# Designing a minibinder for Pyrobaculum 3-dehydroquinate dehydratase

The target is 3-dehydroquinate dehydratase from Pyrobaculum.

Target sequence: MQSHGVLICGAVPVRKPADVYRALEAPVTCLELRLDYLEAGLAEVRPALEQSAVRKTVIFTVRRREEGGTWRGSEEERASLYLRLLELNPHYVDVEAEASIAGGIL

Starting binder: HTRVLISTGQFFKTSEDVLKLLESLGVDVSKVKKPLGEFEPGQPAAGFPPNSPPEDPEIVAIVSFDLEKKTFEVRPARLRERSR

Backbone model:
């Protein structure tokens, strides 16, 4: 059997900057930051997100409702958010394979 | 480099579902020594390979522990690199 990797992470809903700073204190080395919960604007949370990518292995995820998430915007808005999040140099972003936006994020 | 994970959008919330998924992806689960629901965040799963470095074997699943609810999900995933 070929060797396979499993990524194990702690997931935190992020609504505002304080949620990120609290997540950074968790005893985990890999965080998934669920940004479909975001209530604050991206500019407000951006410094915290940049710090998270420096301090831990991070996944940024904006999960749509069809997959159990809480994203309320359009797919166009979701793609725009992913592109802005990529500027923050996370180790990963997680996007659904069947979503129309997946190709543009690659 | 930022890597983009692709997930299938399927989520499994029990240890049995996690094991079935891992078996269907070709992972040898006979070495798993405790239920996946008992895994602590940030710890490699017993009997699984450690997380792969970026240029090594592909990620085939993400196990995500919700730190507020103390539940977990497993989703199939592949690691894709951006061209940048």
């Amino acid at each position: 059997m070929q060797s396979h990797g499993v990524l194990i992470c702690g997931a935190v809903p992020v609504r505002k900057p304080a949620d990120v700073y609290r997540a950074l204190e968790a005893p985990v080395t890999c965080l998934e930051l669920r940004l479909d919960y975001l209530e604050a604007g991206l500019a407000e949370v951006r410094p915290a997100l940049e710090q998270s990518a420096v301090r831990k292995t991070v996944i940024f995820t904006v999960r749509r409702r069809e997959e159990g998430g809480t994203w309320r915007g359009s797919e166009e808005e979701r793609a725009s958010l992913y592109l802005r999040l990529l500027e923050l140099n996370p180790h990963y972003v997680d996007v659904e394979a069947e979503a129309s936006i997946a190709g543009g994020i690659l | 480099h930022t890597r983009v994970l692709i997930s299938t959008g399927q989520f499994f919330k029990t240890s049995e579902d996690v094991l079935k998924l891992l078996e269907s992806l070709g992972v040898d689960v006979s070495k798993v020594k405790k239920p996946l629901g008992e895994f602590e965040p940030g710890q490699p799963a017993a009997g699984f390979p450690p997380n792969s470095p970026p240029e090594d074997p592909e990620i085939v699943a993400i196990v995500s522990f919700d730190l507020e609810k103390k539940t977990f999900e497993v989703r199939p995933a592949r690691l894709r690199e951006r061209s940048r």

All structures and binding effects here are model predictions, and experiments might show something different.

## V32Y+P35Y

Binder V32 and P35, in the second helix, have no lasting contact with the target. What happens when both become tyrosine?

Prediction: The pair is helpful, and this mutant becomes the current lead. Y32 rests against target V6 and I8, while Y35 makes no stable contact. A larger ring plausibly reaches hydrophobic surface that valine cannot, though neither mutation is tested alone.

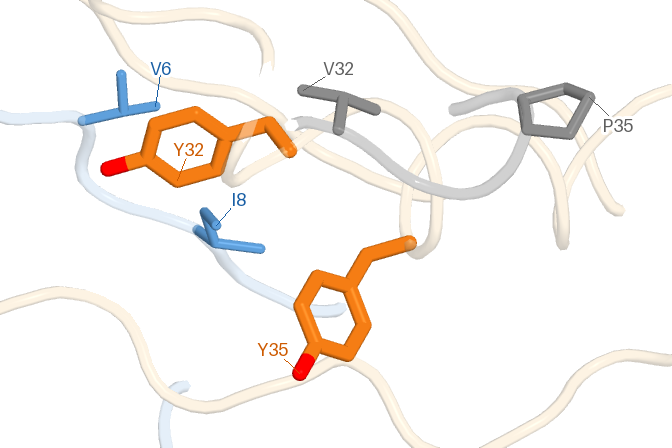
V32Y+P35Y near target V6 and I8, with the old binder laid onto the new pose, old side chains gray, new ones orange and target residues blue. Only one of the repeated predictions is pictured each time, with dashes for its possible hydrogen bonds; the text counts only contacts that most of the models share.

## F48I+L67K

Binder F48 lies against target I8, C9 and V28. Binder L67 contacts target G10 and V12 and forms a backbone hydrogen bond with A11. How do isoleucine and lysine compare in these loops?

Prediction: They bring a loss. Neither new residue holds on to the target. Isoleucine may be too short to replace the ring, and charged lysine may suit the nonpolar patch poorly.

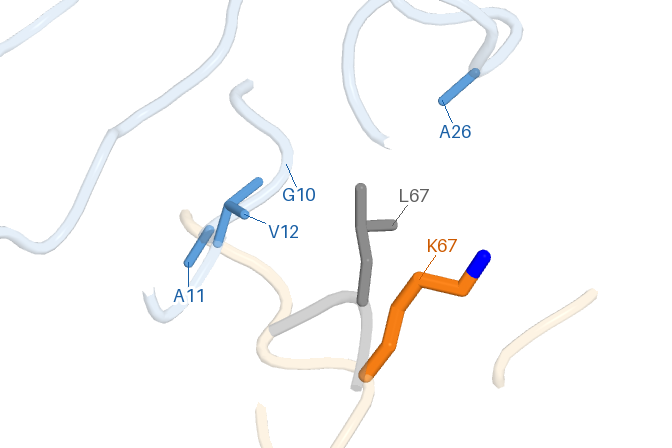
L67K with target G10, A11, V12 and A26.

## T2Y+L67Q

Binder T2 touches target L86, P90 and Y92 and hydrogen-bonds to the P90 backbone. What follows from tyrosine here, with glutamine replacing L67 beside target G10 to V12?

Prediction: The combination is harmful. Y2 retains only L86, Q67 just grazes A11, and binder R3 loses its backbone bond to target H91. Both ends of the interface seem to loosen, so either mutation could be responsible.

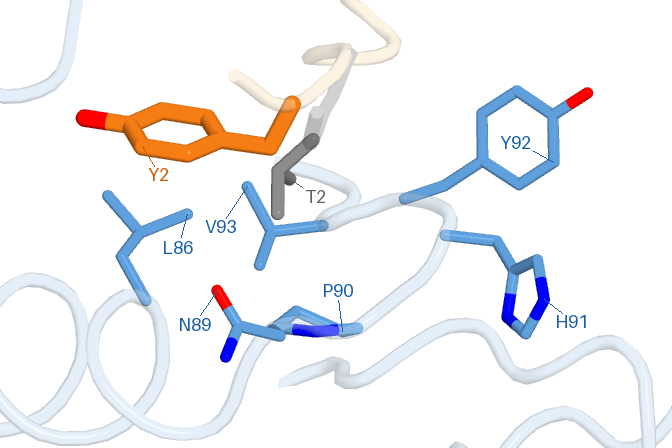
T2Y with target L86 and N89 through V93.

## A61N

Binder A61, in the second strand, makes a backbone hydrogen bond with target L7. What does asparagine do here?

Prediction: It gives a gain, and A61N joins the current lead. N61 bonds to both target G5 and L7, while binder V60 and F65 settle against target V6 and I8. The added bond runs between backbones, suggesting better strand alignment rather than a direct role for the side-chain amide.

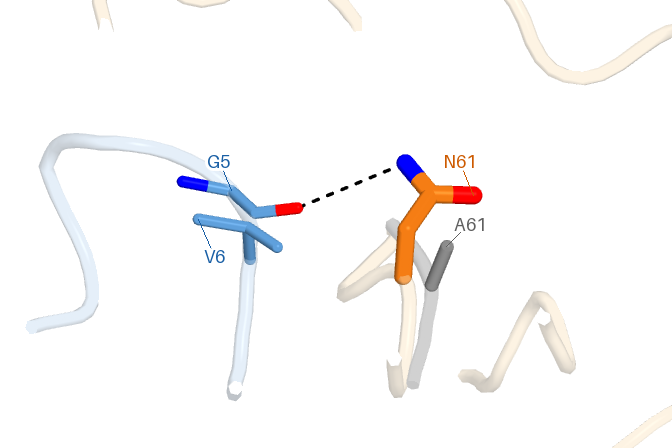
A61N beside target G5 and V6.

## L5A+L67P

Binder L5, in the first strand, lies against target I59, Y92 and D94, with backbone bonds to V93 and V95. L67 still bonds to target A11. What is the effect of alanine and proline, respectively?

Prediction: The loss is large. A5 keeps the backbone bonds but no longer reaches I59 or Y92, and P67 only brushes A11. Alanine removes hydrophobic bulk and proline lacks a backbone NH to donate, so both probably contribute.

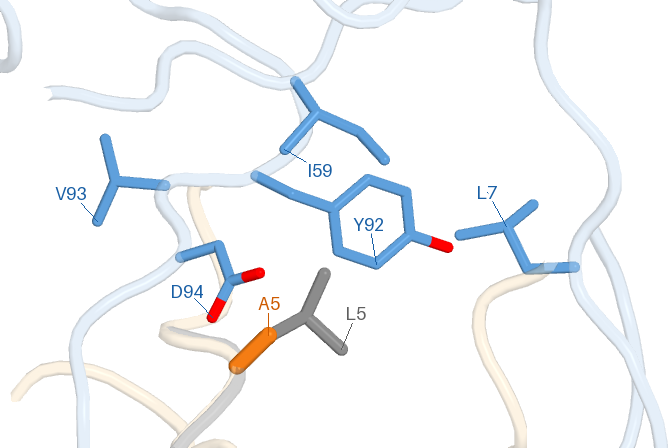
L5A with target L7, I59, Y92, V93 and D94.

## E58D

In the current lead, binder loop residue E58 has no persistent target contact. Does shortening it matter?

Prediction: The mutation is harmless but offers no gain, and it is not kept. D58 is also free of stable contacts, as might be expected of a swap that preserves charge.

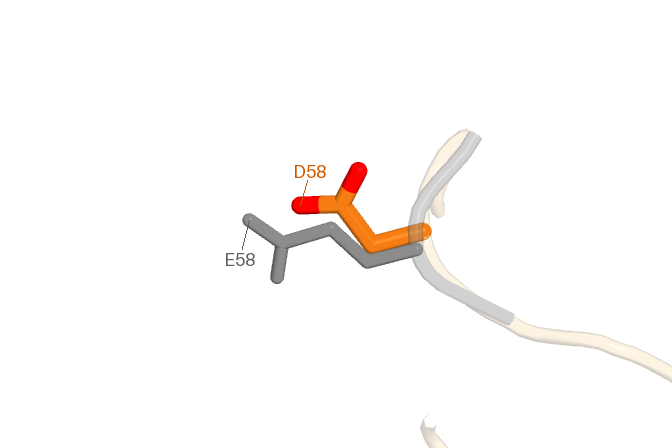
E58D, with no target residue near enough to draw.

## S52E+E58D

Binder S52, like E58, sits in a loop without a steady hold on the target. What happens when glutamate at 52 accompanies aspartate at 58?

Prediction: This mutant is helpful, and both mutations enter the current lead. Neither residue engages the target, but binder G47 gains a backbone bond to target E66, and binder F48 meets target R63 and E96. A salt bridge from binder E73 to target R63 disappears. Since E58D alone changes little, S52E probably matters, by itself or with D58, perhaps by repositioning the loop around F48.

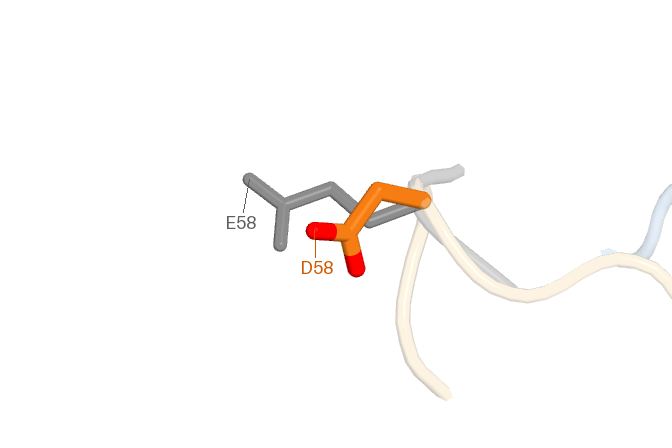
E58D, with no target residue within drawing range.

## F11K+F39L

Neither binder F11 nor F39 makes lasting target contact in the current lead. How does the design respond to lysine and leucine in their places?

Prediction: The pair is very harmful. K11 and L39 form no stable contacts either, yet binder G47 lets go of target E66, and binder F48 leaves target R63 and E67. One or both rings may support that loop from within the binder.

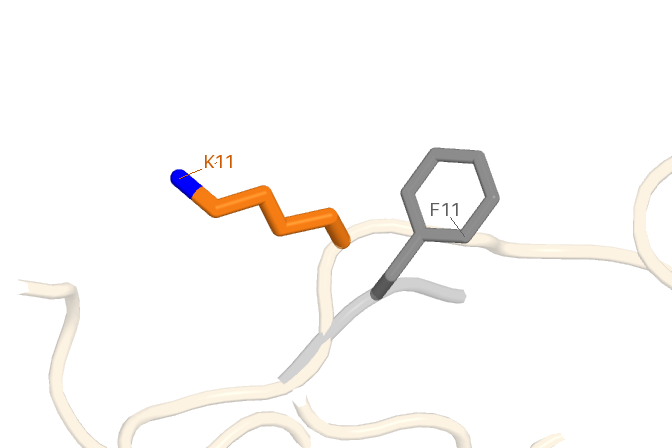
F11K, with no target residue close enough to show.

## T71E

Binder T71 lies in the third strand, with no regular target partner. What does a glutamate do there?

Prediction: It causes a large loss. E71 finds no partner, while binder A45, G47 and F48 lose their contacts with target E67, E66 and R63, respectively. Threonine favors strands, so replacing it may disturb the binder's sheet, but the contacts do not explain the distant effect.

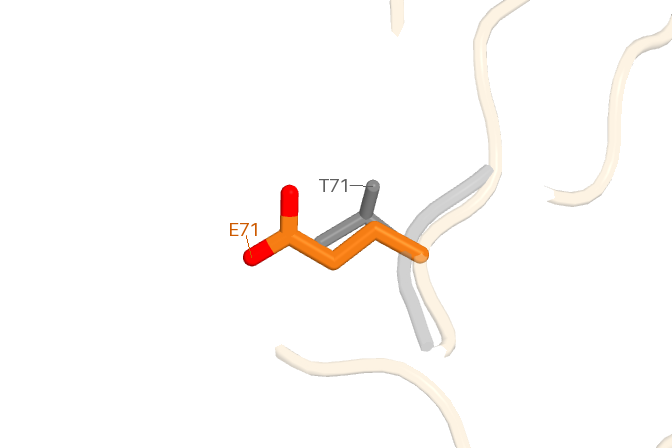
T71E, with no target residue near enough to appear.

## L5R+L22F

Binder L5 contacts target I59, Y92 and D94, and binder L22, in the first helix, touches target I8. How do arginine at 5 and phenylalanine at 22 fare?

Prediction: Together they are very harmful. R5 keeps leucine's contacts and adds a salt bridge to D94, and F22 reaches target V6 as well. However, binder G47 and F48 lose their links to target E66, R63 and E96. Burying a charge beside I59 and Y92, or crowding the helix, may cost more than the added contacts return.

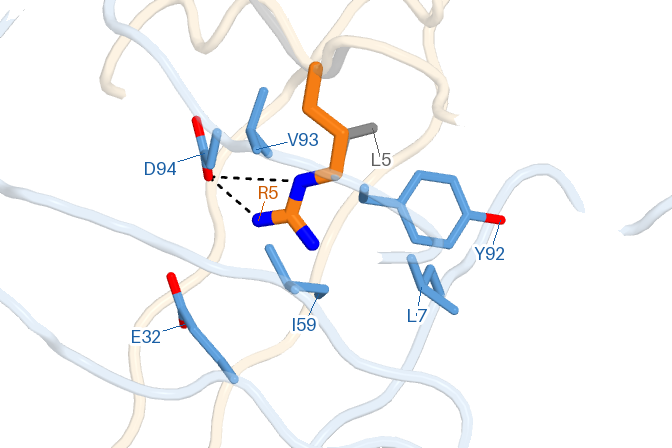
L5R with target L7, E32, I59, Y92, V93 and D94.

## F39L

Binder loop residue F39 has no steady target contact. What does leucine do without an accompanying mutation?

Prediction: A large loss follows. L39 remains unengaged, and binder A45, G47 and F48 give up contacts with target E67, E66 and R63. The ring probably helps shape the binder's loop. F39L could thus account for the F11K+F39L result, leaving the effect of F11K unknown.

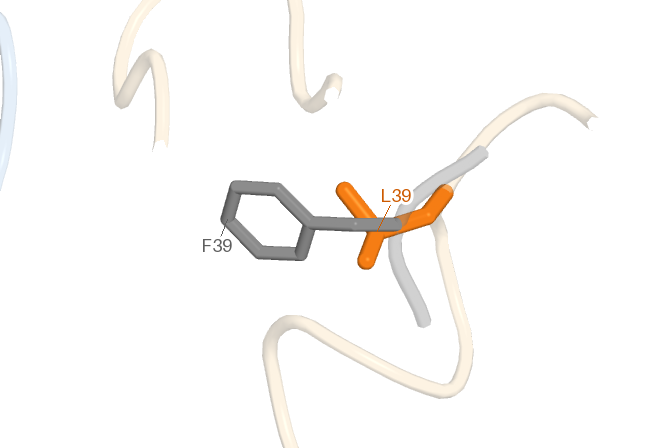
F39L, with no target residue close enough to draw.

## G47Y

Binder G47 makes a backbone hydrogen bond with target E66. What comes of placing tyrosine here?

Prediction: The mutation is harmful. Y47 has no lasting contact, binder A45 leaves target E67, and binder F48 leaves target R63 and E96. The loop may need glycine's small size or its access to unusual backbone angles.

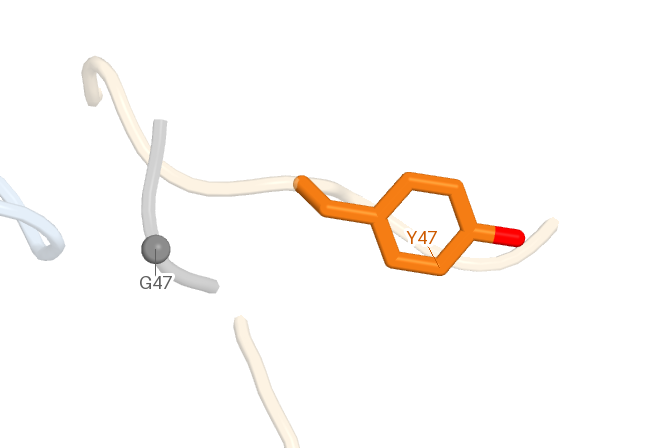
G47Y, with the old binder laid onto the new pose and no target residue near enough to draw.

## I6M+R75Y

Binder I6 touches target A97. Binder R75, in the third strand, forms salt bridges with target E32 and D94, near the like charges of R34 and R63. What is the balance with methionine at 6 and tyrosine at 75?

Prediction: The balance is a loss. M6 adds contact with target L106, and Y75 hydrogen-bonds to both acids. A neutral hydroxyl is probably a weaker partner for them than arginine, although I6M may share the cost.

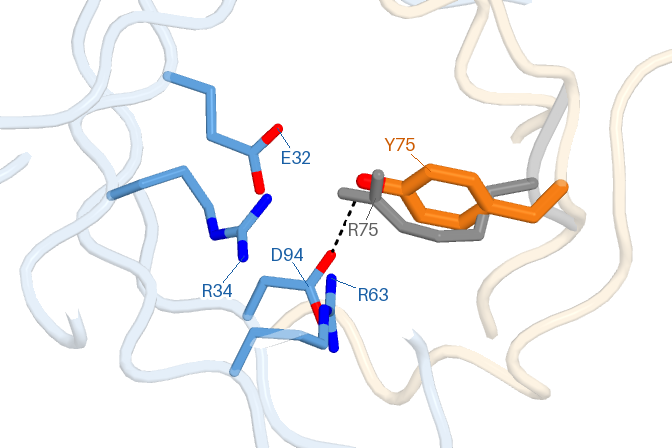
R75Y among target E32, R34, R63 and D94.

## G47L+D56R

Binder G47 bonds to the backbone of target E66, while binder loop residue D56 has no stable partner. What do leucine and arginine change?

Prediction: This mutant is harmful. L47 instead makes backbone bonds with target P27 and T29, and R56 merely skims target S3. Binder A45 loses target E67, and F48 loses R63 and E67. As with tyrosine, a side chain at 47 seems to displace the loop, though D56R is not tested separately.

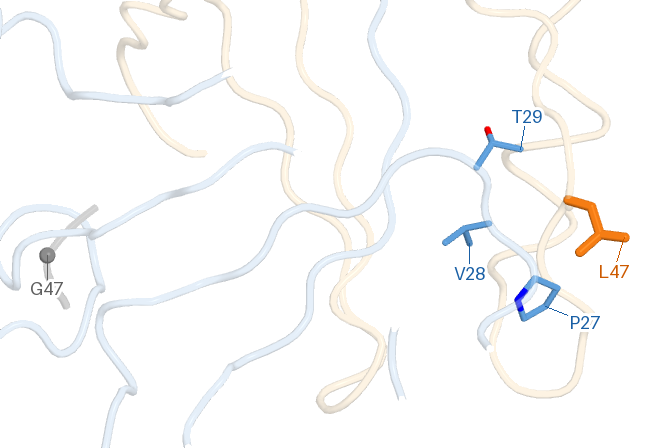
G47L near target P27, V28 and T29, with the old binder laid onto the new pose.

## A45P+D56N

Binder A45 rests on target E67, and binder D56 has no enduring contact. How do proline and asparagine perform?

Prediction: They produce a loss. P45 still meets E67 and N56 grazes target H4, but binder G47 loses target E66, and F48 loses R63 and E67. Proline may restrict the loop's backbone unfavorably.

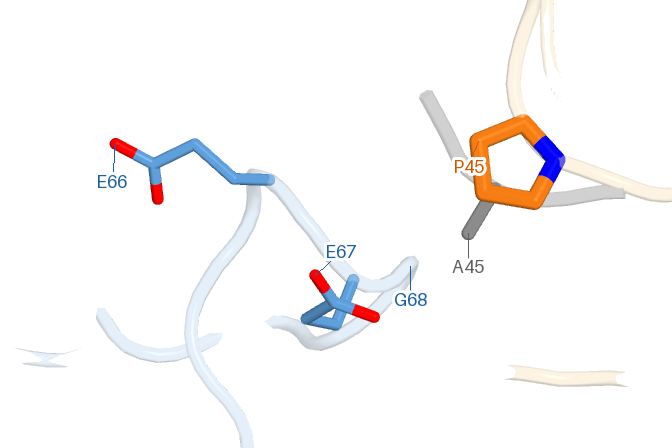
A45P beside target E66, E67 and G68.

## T2I+R82I

Binder T2 contacts target L86, P90 and Y92, and binder R82 contacts L86. They also hydrogen-bond to the backbones of target P90 and I105, respectively. What happens when both become isoleucine?

Prediction: The pair is harmful. I2 keeps only L86, I82 touches L86 and L106, and both hydrogen bonds vanish. Binder V4 also leaves target I105. Nonpolar side chains cannot donate to backbone carbonyls, which probably outweighs the added packing.

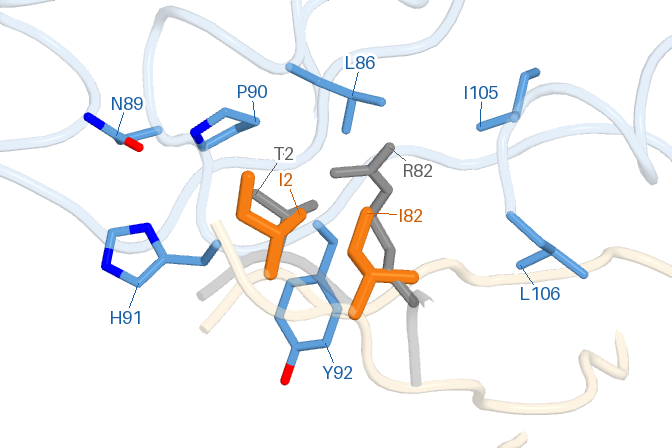
T2I+R82I with target L86, N89 through Y92, I105 and L106.

## A45P+D66N

Binder A45 lies against target E67, and binder D66, in the second strand, only brushes target A11. What results from proline at 45 with asparagine at 66?

Prediction: The result is a loss. P45 has just glancing contact with target E67 and G68, as does N66 with A11 and P13. Binder G47 and F48 lose their hold on target E66, R63 and E96. Both A45P mutants disturb this loop, which points to proline without isolating it.

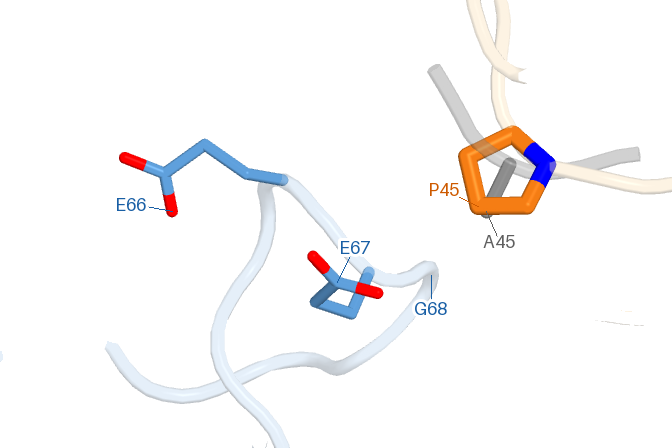
A45P next to target E66, E67 and G68.

## What this target wants from a binder

The best design carries V32Y+P35Y+S52E+E58D+A61N. It shows a large predicted gain over the start, and its interface is modelled with confidence.

Final binder: HTRVLISTGQFFKTSEDVLKLLESLGVDVSKYKKYLGEFEPGQPAAGFPPNEPPEDPDIVNIVSFDLEKKTFEVRPARLRERSR

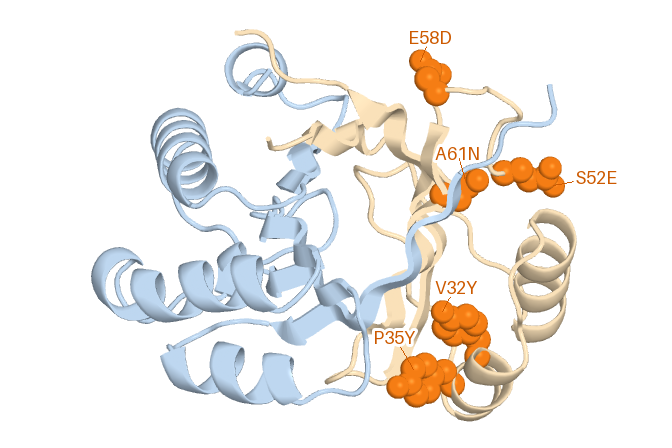
The final complex, with the target pale blue, the binder pale orange and side chains that differ from the start as orange spheres.

The predictions favor a binder that pairs backbones with two target strands. Binder R3, L5 and S7 run along target H91 to A97, while N61, V63, F65 and L67 follow target G5 to A11. Hydrophobic side chains cover this framework: L5 against target I59 and Y92, L67 against G10 and V12, and L22, Y32 and F65 around I8.

Polar groups are favored where they have specific partners, with binder R75 bridging target E32 and D94, and T2 and R82 bonding to the target backbone. These preferences, like those for L5 and L67, rest on paired mutations.

The models also favor keeping binder A45, G47 and F48 against target R63, E66, E67 and E96. That appears to call for glycine at 47, a ring at 48, and indirect support from F39, T71 and probably E52. They argue against bulk at 47, proline at 45, polar residues or proline at 67, and alanine or arginine at 5. A residue without target contacts is not necessarily free to change, since F39L and T71E each bring a large predicted loss.